Designing a minibinder against a Streptomyces CHAD domain-containing protein

The target is a CHAD domain-containing protein from an unclassified Streptomyces.

Target sequence: MRTGTVPDTPTPRAARWLGVVRPFLRPLVRPHRRPAPVGPSRAHQLRALVAVLDEAVAAQRPADEAVAACGEPGPPAHGAARCGVQSITLHRLRARLQDLRTTDPDLMTAQAHAARLLAYDLWMLRASMNLAFTARPVDRTEAARVRLNGLGRPADDLRRLRDTLRAELSEA

Starting binder: PSLKEFLDLAEVAKELAEMFKKNGTDEFIDEWLKLVRKFFEKVGFPEDEIDELMEELEEIAYGDD

This is the structural model for those sequences.
């Protein structure tokens, strides 16, 4: 008759150690050395950046829908769960964006702009989750009206940035 | 996908699990865990690593303090 008995799972083998002991595995600050080797061509940098931006643009609608769900009057848990998974998605994309090796000044500017737009997305998702969990229904609706504007303009800016760079890639 | 990417995303998921432990119902946590597994599978991380992470997330989200 008892259901939901937690399986007798062994203590995860150093899972906290493996997952949270990143400083132990973190590389030391790189030694200073002679000028770095020649990096990828501008064309390669542009292709790499556009690839990440395509995914980032595709991620905007699901994230916007998750934010909107947190503002609905119904149970907040569904929206918060969707915001949670979208946060992981956007963290991945922002990390990939920041790991891109860009040396072209215009592409560095575009990369920085995209990173700011993704940071806004992540902020909005977190605000939505916080709202979904802490607010009484009346407080949540009122706060949503004032604070949760969705991803509208930042998502449009990201799309325009991607379109501009994609057009440049096609001309190359 | 890389080990570094997996560990970074796992850390984000664990932080969310801590948040949801405080505020979520079992039904909500189960729904979220399902979505997280689908995300990691879609990215293509190794199944063994995903299974291990999911066990950790359950332990965090359902564990007593």
């Amino acid at each position: 008759m008892r259901t939901g008995t937690v399986p007798d799972t062994p203590t995860p083998r150093a899972a906290r150690w493996l997952g949270v002991v990143r400083p132990f595995l973190r590389p030391l600050v790189r030694p200073h050395r002679r000028p770095a080797p020649v990096g990828p061509s501008r064309a390669h940098q542009l292709r790499a950046l556009v690839a990440v931006l395509d995914e980032a643009v595709a991620a905007q609608r699901p994230a916007d829908e998750a934010v909107a769900a947190c503002g609905e009057p119904g149970p907040p848990a569904h929206g918060a769960a969707r915001c949670g998974v979208q946060s992981i998605t956007l963290h991945r994309l922002r990390a990939r964006l920041q790991d891109l090796r860009t040396t072209d000044p215009d592409l560095m500017t575009a990369q920085a702009h995209a990173a700011r737009l993704l940071a806004y997305d992540l902020w909005m998702l977190r605000a939505s989750m916080n709202l979904a969990f802490t607010a009484r229904p009346v407080d949540r609706t009122e706060a949503a009206r004032v604070r949760l504007n969705g991803l509208g303009r930042p998502a449009d800016d990201l799309r325009r940035l991607r379109d501009t760079l994609r057009a440049e890639l096609s001309e190359a | 996908p890389s080990l570094k990417e997996f560990l970074d995303l796992a850390e984000v998921a664990k932080e969310l699990a801590e948040m949801f432990k405080k505020n979520g119902t079992d039904e909500f946590i189960d729904e979220w865990l399902k979505l997280v597994r689908k995300f990691f599978e879609k990215v293509g991380f190794p199944e063994d690593e995903i299974d291990e992470l999911m066990e950790e997330l359950e332990e965090i989200a359902y564990g007593d303090d």

Every structure and binding outcome described here was predicted by computation, not measured.

1. The first trial made two swaps in the binder, F20A and L35F. F20, on helix 1, had rested against target M129 and F133, and L35, on helix 2, against target A81, R82 and V85. The pair was predicted to be severely damaging, so the starting design remained the template. No reliable binding mode emerged. Alanine may have left a hydrophobic patch uncovered, or the new ring may have crowded its neighbours.

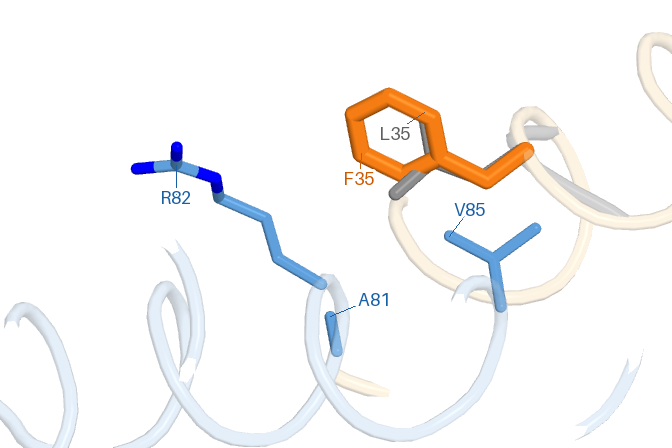
L35F (old side chain gray, new orange) is overlaid on the earlier pose beside target A81, R82 and V85 (blue). In every panel, a dashed line is a polar contact in that particular model; some don't hold up in repeat predictions, and the text doesn't count them.

2. E31A replaced a helix 2 glutamate lying against target A81, while D51E changed a helix 3 residue with no lasting target contact. This variant outperformed the template in silico and replaced it. Neither new residue held a steady contact, and binder M19 lost touch with target F133. Removing a charge beside a nonpolar alanine may have helped, though the contacts gave no clear explanation.

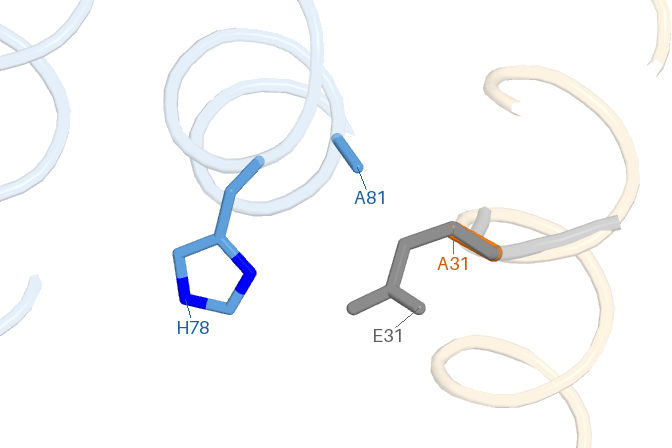
E31A is shown with target H78 and A81.

3. Next came V12S, L16S and V43E. On helix 1, V12 had touched target H91, and L16 target G84, I88 and M129; V43, on helix 2, had met target R92. The swaps were expected to reduce affinity sharply and were dropped. The binder could not be placed with confidence, perhaps because three nonpolar contacts had turned polar at once.

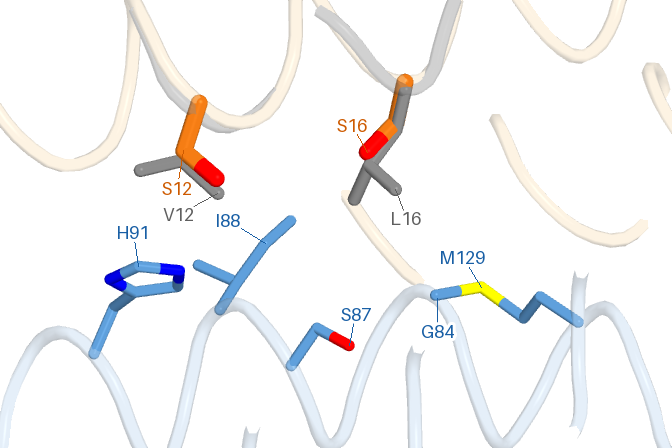
L16S and V12S are overlaid on the earlier pose near target G84, S87, I88, H91 and M129.

4. V12F enlarged the valine beside target H91, accompanied by D30E and D48K at positions that made no steady target contact. The result was a better predicted binder and became the template. F12 reached target S87, I88 and H91, and binder D8 gained a hydrogen bond to H91, although binder L9, L16 and F39 lost contact with target I88, M129 and R92, respectively. The ring plausibly covered this stretch of helix more fully, but the other two swaps may have contributed.

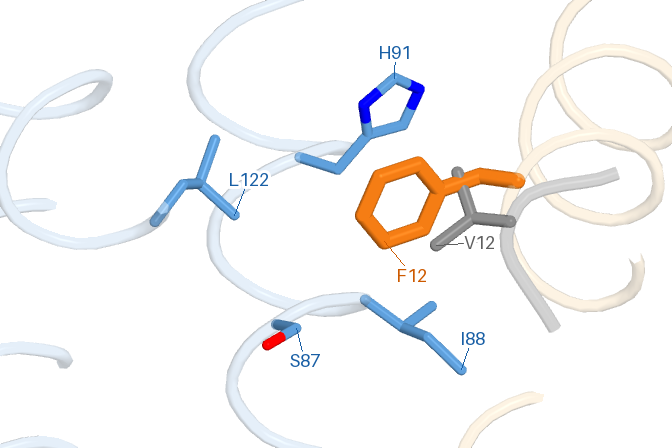
V12F is shown with target S87, I88, H91 and L122.

5. F28Q, made alone, replaced a helix 2 ring that had contacted target A77, A80, A81 and F133. It was predicted to be advantageous and was carried forward. Q28 kept only F133, but binder F20 now reached target A80 and A81, and binder A31 met target H78. Removing one ring probably let the other settle against the small alanines.

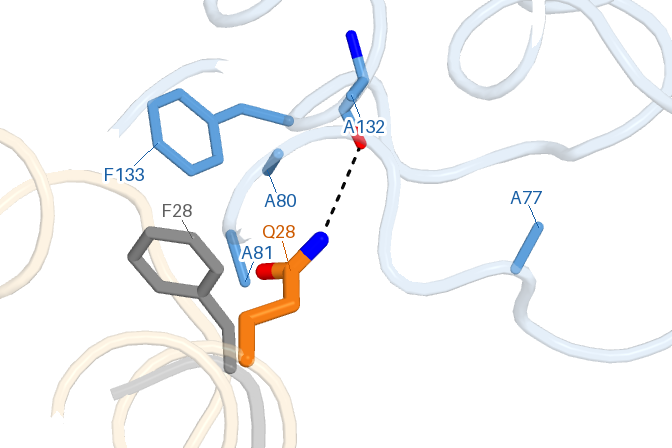
F28Q is shown with target A77, A80, A81, A132 and F133.

6. D8E, L16R and Q28I altered the hydrogen bond partner of target H91, the leucine against target G84 and I88, and the glutamine on target F133. The combination underperformed badly in silico and was discarded. It yielded no trustworthy pose. A long, charged arginine in the nonpolar middle of the interface was the likeliest cause, though it was not tested alone.

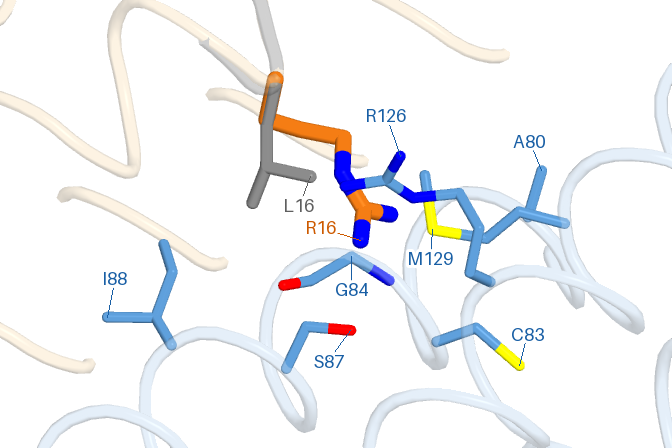
L16R is overlaid on the earlier pose among target A80, C83, G84, S87, I88, R126 and M129.

7. Two helix 2 swaps followed: E27R, where glutamate had touched target H78, and F39Y, where phenylalanine had covered target V85, I88 and T89. They were predicted to be tolerated without gain, and the template stood. R27 shifted to target P76, while Y39 kept all three partners, suggesting that the ring did the work and had room for a hydroxyl.

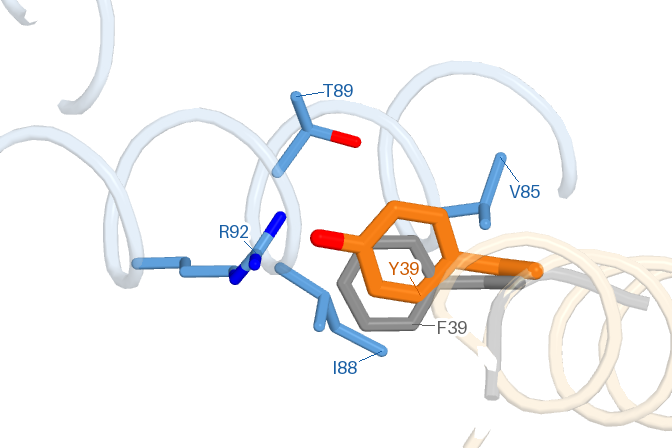
F39Y is shown with target V85, I88, T89 and R92.

8. This trial combined E5R, L9Y and E27R. On helix 1, E5 had formed a salt bridge with target R92 and L9 had leaned on the same arginine; E27 had touched target H78. The set was expected to hurt considerably and was not kept. R5 only grazed target R92 and R96, and R27 had no stable partner. Y9 contacted target H91 and R92 and hydrogen-bonded to the latter, but this probably could not offset trading a salt bridge for charge repulsion.

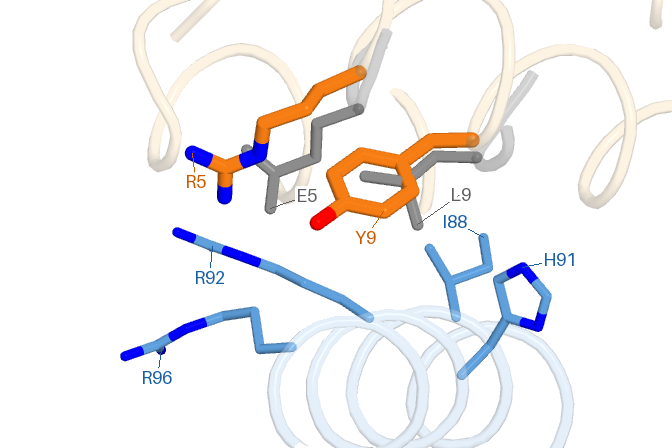
L9Y and E5R are shown with target I88, H91, R92 and R96.

9. D8S, L9E and V36K changed the binder residues touching target H91, R92 and I88, respectively. This was a far poorer predicted binder, leaving the template in place. No convincing complex formed. Glutamate might seem a natural partner for R92, but two hydrophobic side chains were lost, and a lysine charge against I88 was probably costly.

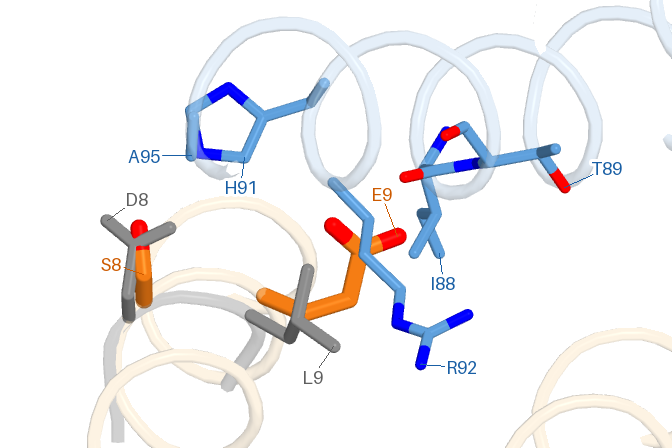
L9E and D8S are overlaid on the earlier pose near target I88, T89, H91, R92 and A95.

10. F12Y added a hydroxyl to the ring lying on target S87, I88 and H91. Predicted affinity stayed about level, so F12 was retained. Tyrosine made the same contacts, and its hydroxyl apparently found nothing useful to do.

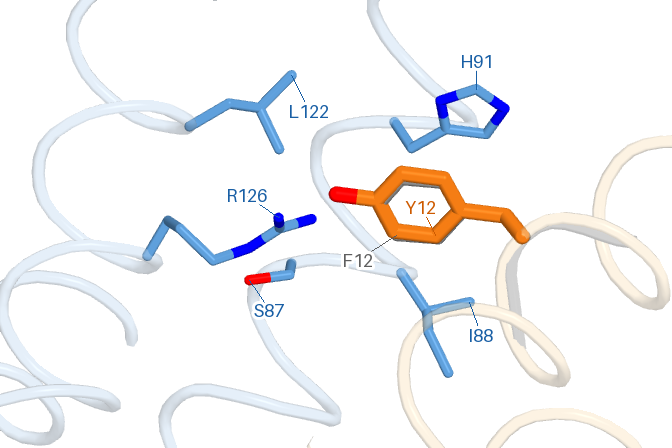
F12Y is shown with target S87, I88, H91, L122 and R126.

11. E5K, F20N and Q28R were tried together. E5 had paired with target R92, F20 had spanned target A80, A81, M129 and F133, and Q28 had touched F133. The trio was expected to reduce affinity greatly and was set aside. The binder's position became uncertain. Reversing the charge at 5 and removing the ring at 20 echoed trials 8 and 1, making both plausible causes.

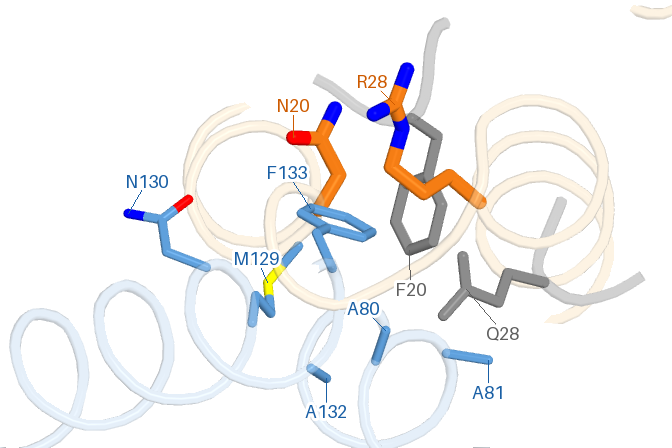
F20N and Q28R are overlaid on the earlier pose near target A80, A81, M129, N130, A132 and F133.

12. F12Y returned with M19R and D26E. F12 had covered target S87, I88 and H91; M19, on helix 1, had touched target R126, M129 and F133; D26 had no steady partner. The variant roughly matched the template in silico and was not adopted. Y12 kept its contacts, while R19 touched only R126, bringing like charges together. Binder Q28 gained target A77, and binder A31 lost target H78. Position 19 may be exposed enough for water to soften the repulsion.

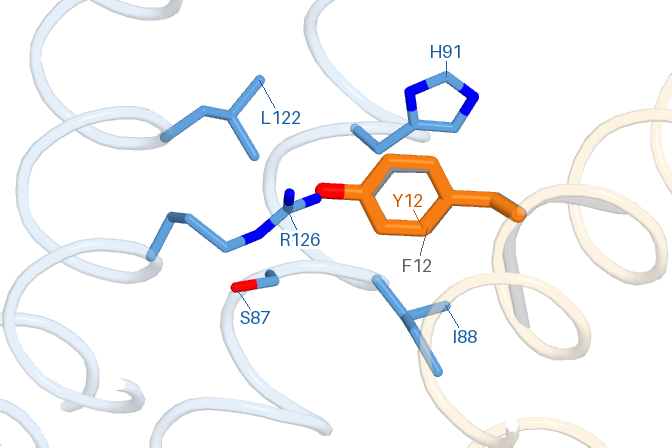
F12Y is shown beside target S87, I88, H91, L122 and R126.

13. W32F and V43Q changed helix 2 residues that had rested on target A81 and G84, and on target R92, respectively. They were expected neither to help nor to hurt, and the template held. F32 kept both partners, so a smaller ring seemed sufficient, and Q43 added a hydrogen bond to R92. Binder E5 gained a salt bridge to target R96 and binder D8 packed against target H91, while binder V36 lost target I88. These changes may have balanced out.

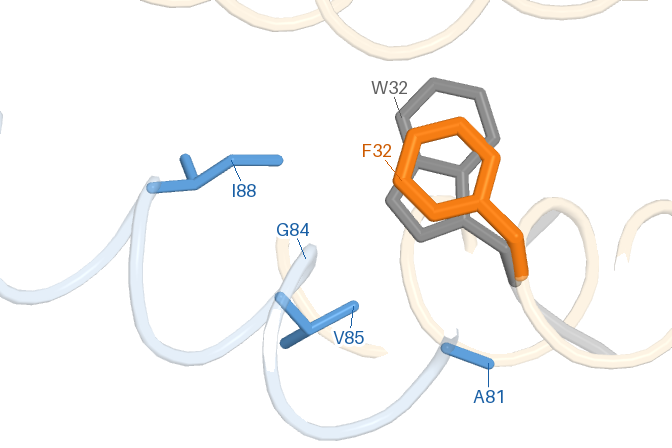
W32F is shown with target A81, G84, V85 and I88.

14. F12Y, L16F and F39Y swapped three binder residues that all touched target I88, with L16 also meeting target G84. The set was predicted to be tolerated but no better, and was left behind. Both tyrosines preserved their contacts. F16 lay against target G84, S87 and M129, and both it and binder V36 lost I88. The extra bulk seemed merely to redistribute the packing.

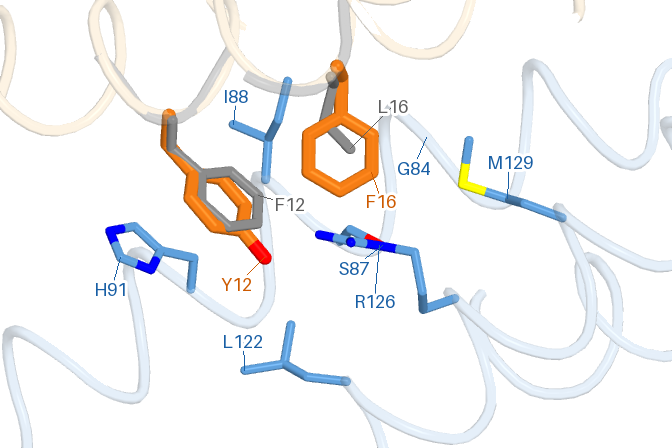
F12Y and L16F are shown with target G84, S87, I88, H91, L122, R126 and M129.

15. L35Y replaced the leucine against target A81, R82 and V85. The variant was a comparable predicted binder, so L35 stayed. Y35 kept those partners and added a hydrogen bond to target H78. Since a ring fitted here, F20A became the stronger suspect for trial 1, although the template had since changed.

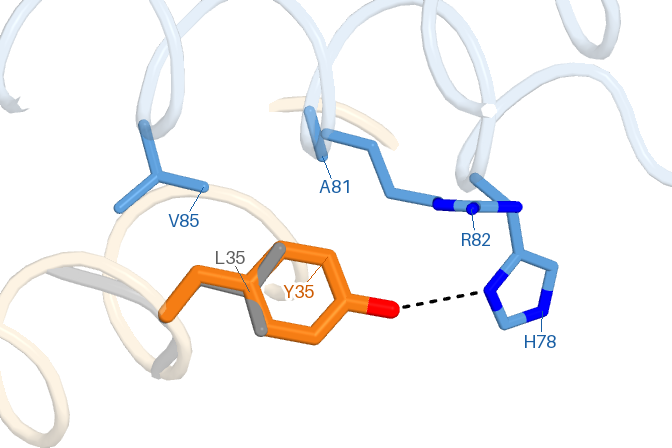
L35Y is shown with target H78, A81, R82 and V85.

16. L16A trimmed the side chain touching target G84 and I88. Little change in affinity was expected, and the swap was not kept. A16 made no steady contact, so leucine's bulk appeared dispensable, at least with F12 nearby. Trials 3 and 6 may instead have reflected polarity at this position, or their other swaps.

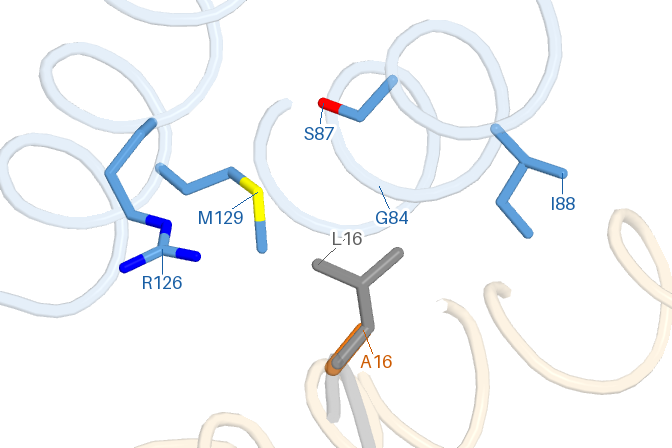
L16A is shown with target G84, S87, I88, R126 and M129.

17. G24A added a methyl group to a binder loop residue that had only brushed target F133. It performed much like the template in silico, and glycine remained. A24 did settle against F133, but so small a contact probably added little.

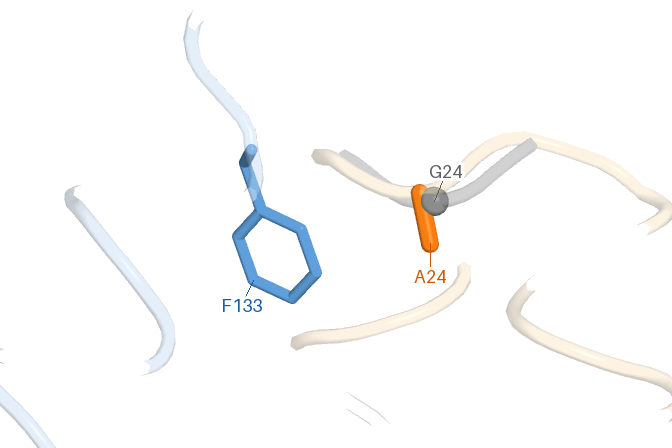
G24A is shown with target F133.

The best design overall was the template from trial 5, carrying V12F, F28Q, D30E, E31A, D48K and D51E. It was a far better predicted binder than the starting design, with a confidently modelled interface.

Final binder: PSLKEFLDLAEFAKELAEMFKKNGTDEQIEAWLKLVRKFFEKVGFPEKEIEELMEELEEIAYGDD

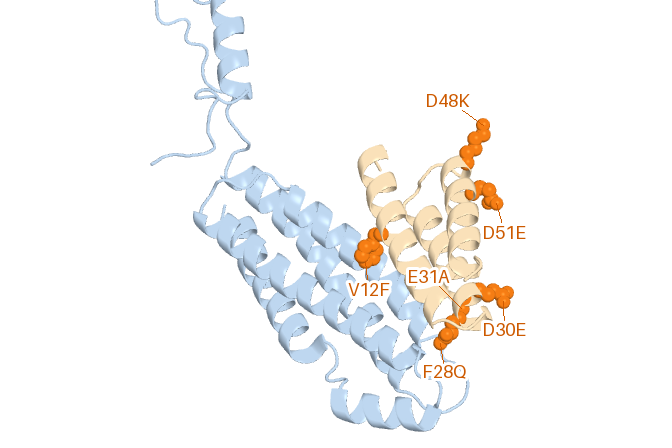
The whole final complex shows the target in pale blue, the binder in pale orange and the side chains that differ from the start as orange spheres.

The predictions favored a hydrophobic face built from binder helices 1 and 2. That meant phenylalanine at 20 against target A80, A81, M129 and F133, with glutamine preferred over a second phenylalanine at 28. Aromatic rings suited position 12 over target S87, I88 and H91, position 32 over target A81 and G84, and position 39 over target V85, I88 and T89. Leucine or tyrosine served at 35, and position 16 accepted nonpolar residues from alanine to phenylalanine. Binder L9 and V36 completed the face, against target R92 and I88.

Around that core, the favored design paired binder E5 with target R92, binder D8 with target H91, and binder K4 with target D99. The changes to avoid were a positive charge at 5, loss of the ring at 20, and polar or charged residues at 16 or 36, though each was seen only alongside other swaps. Extra hydrogen bonds from positions 35 and 43 brought no predicted gain.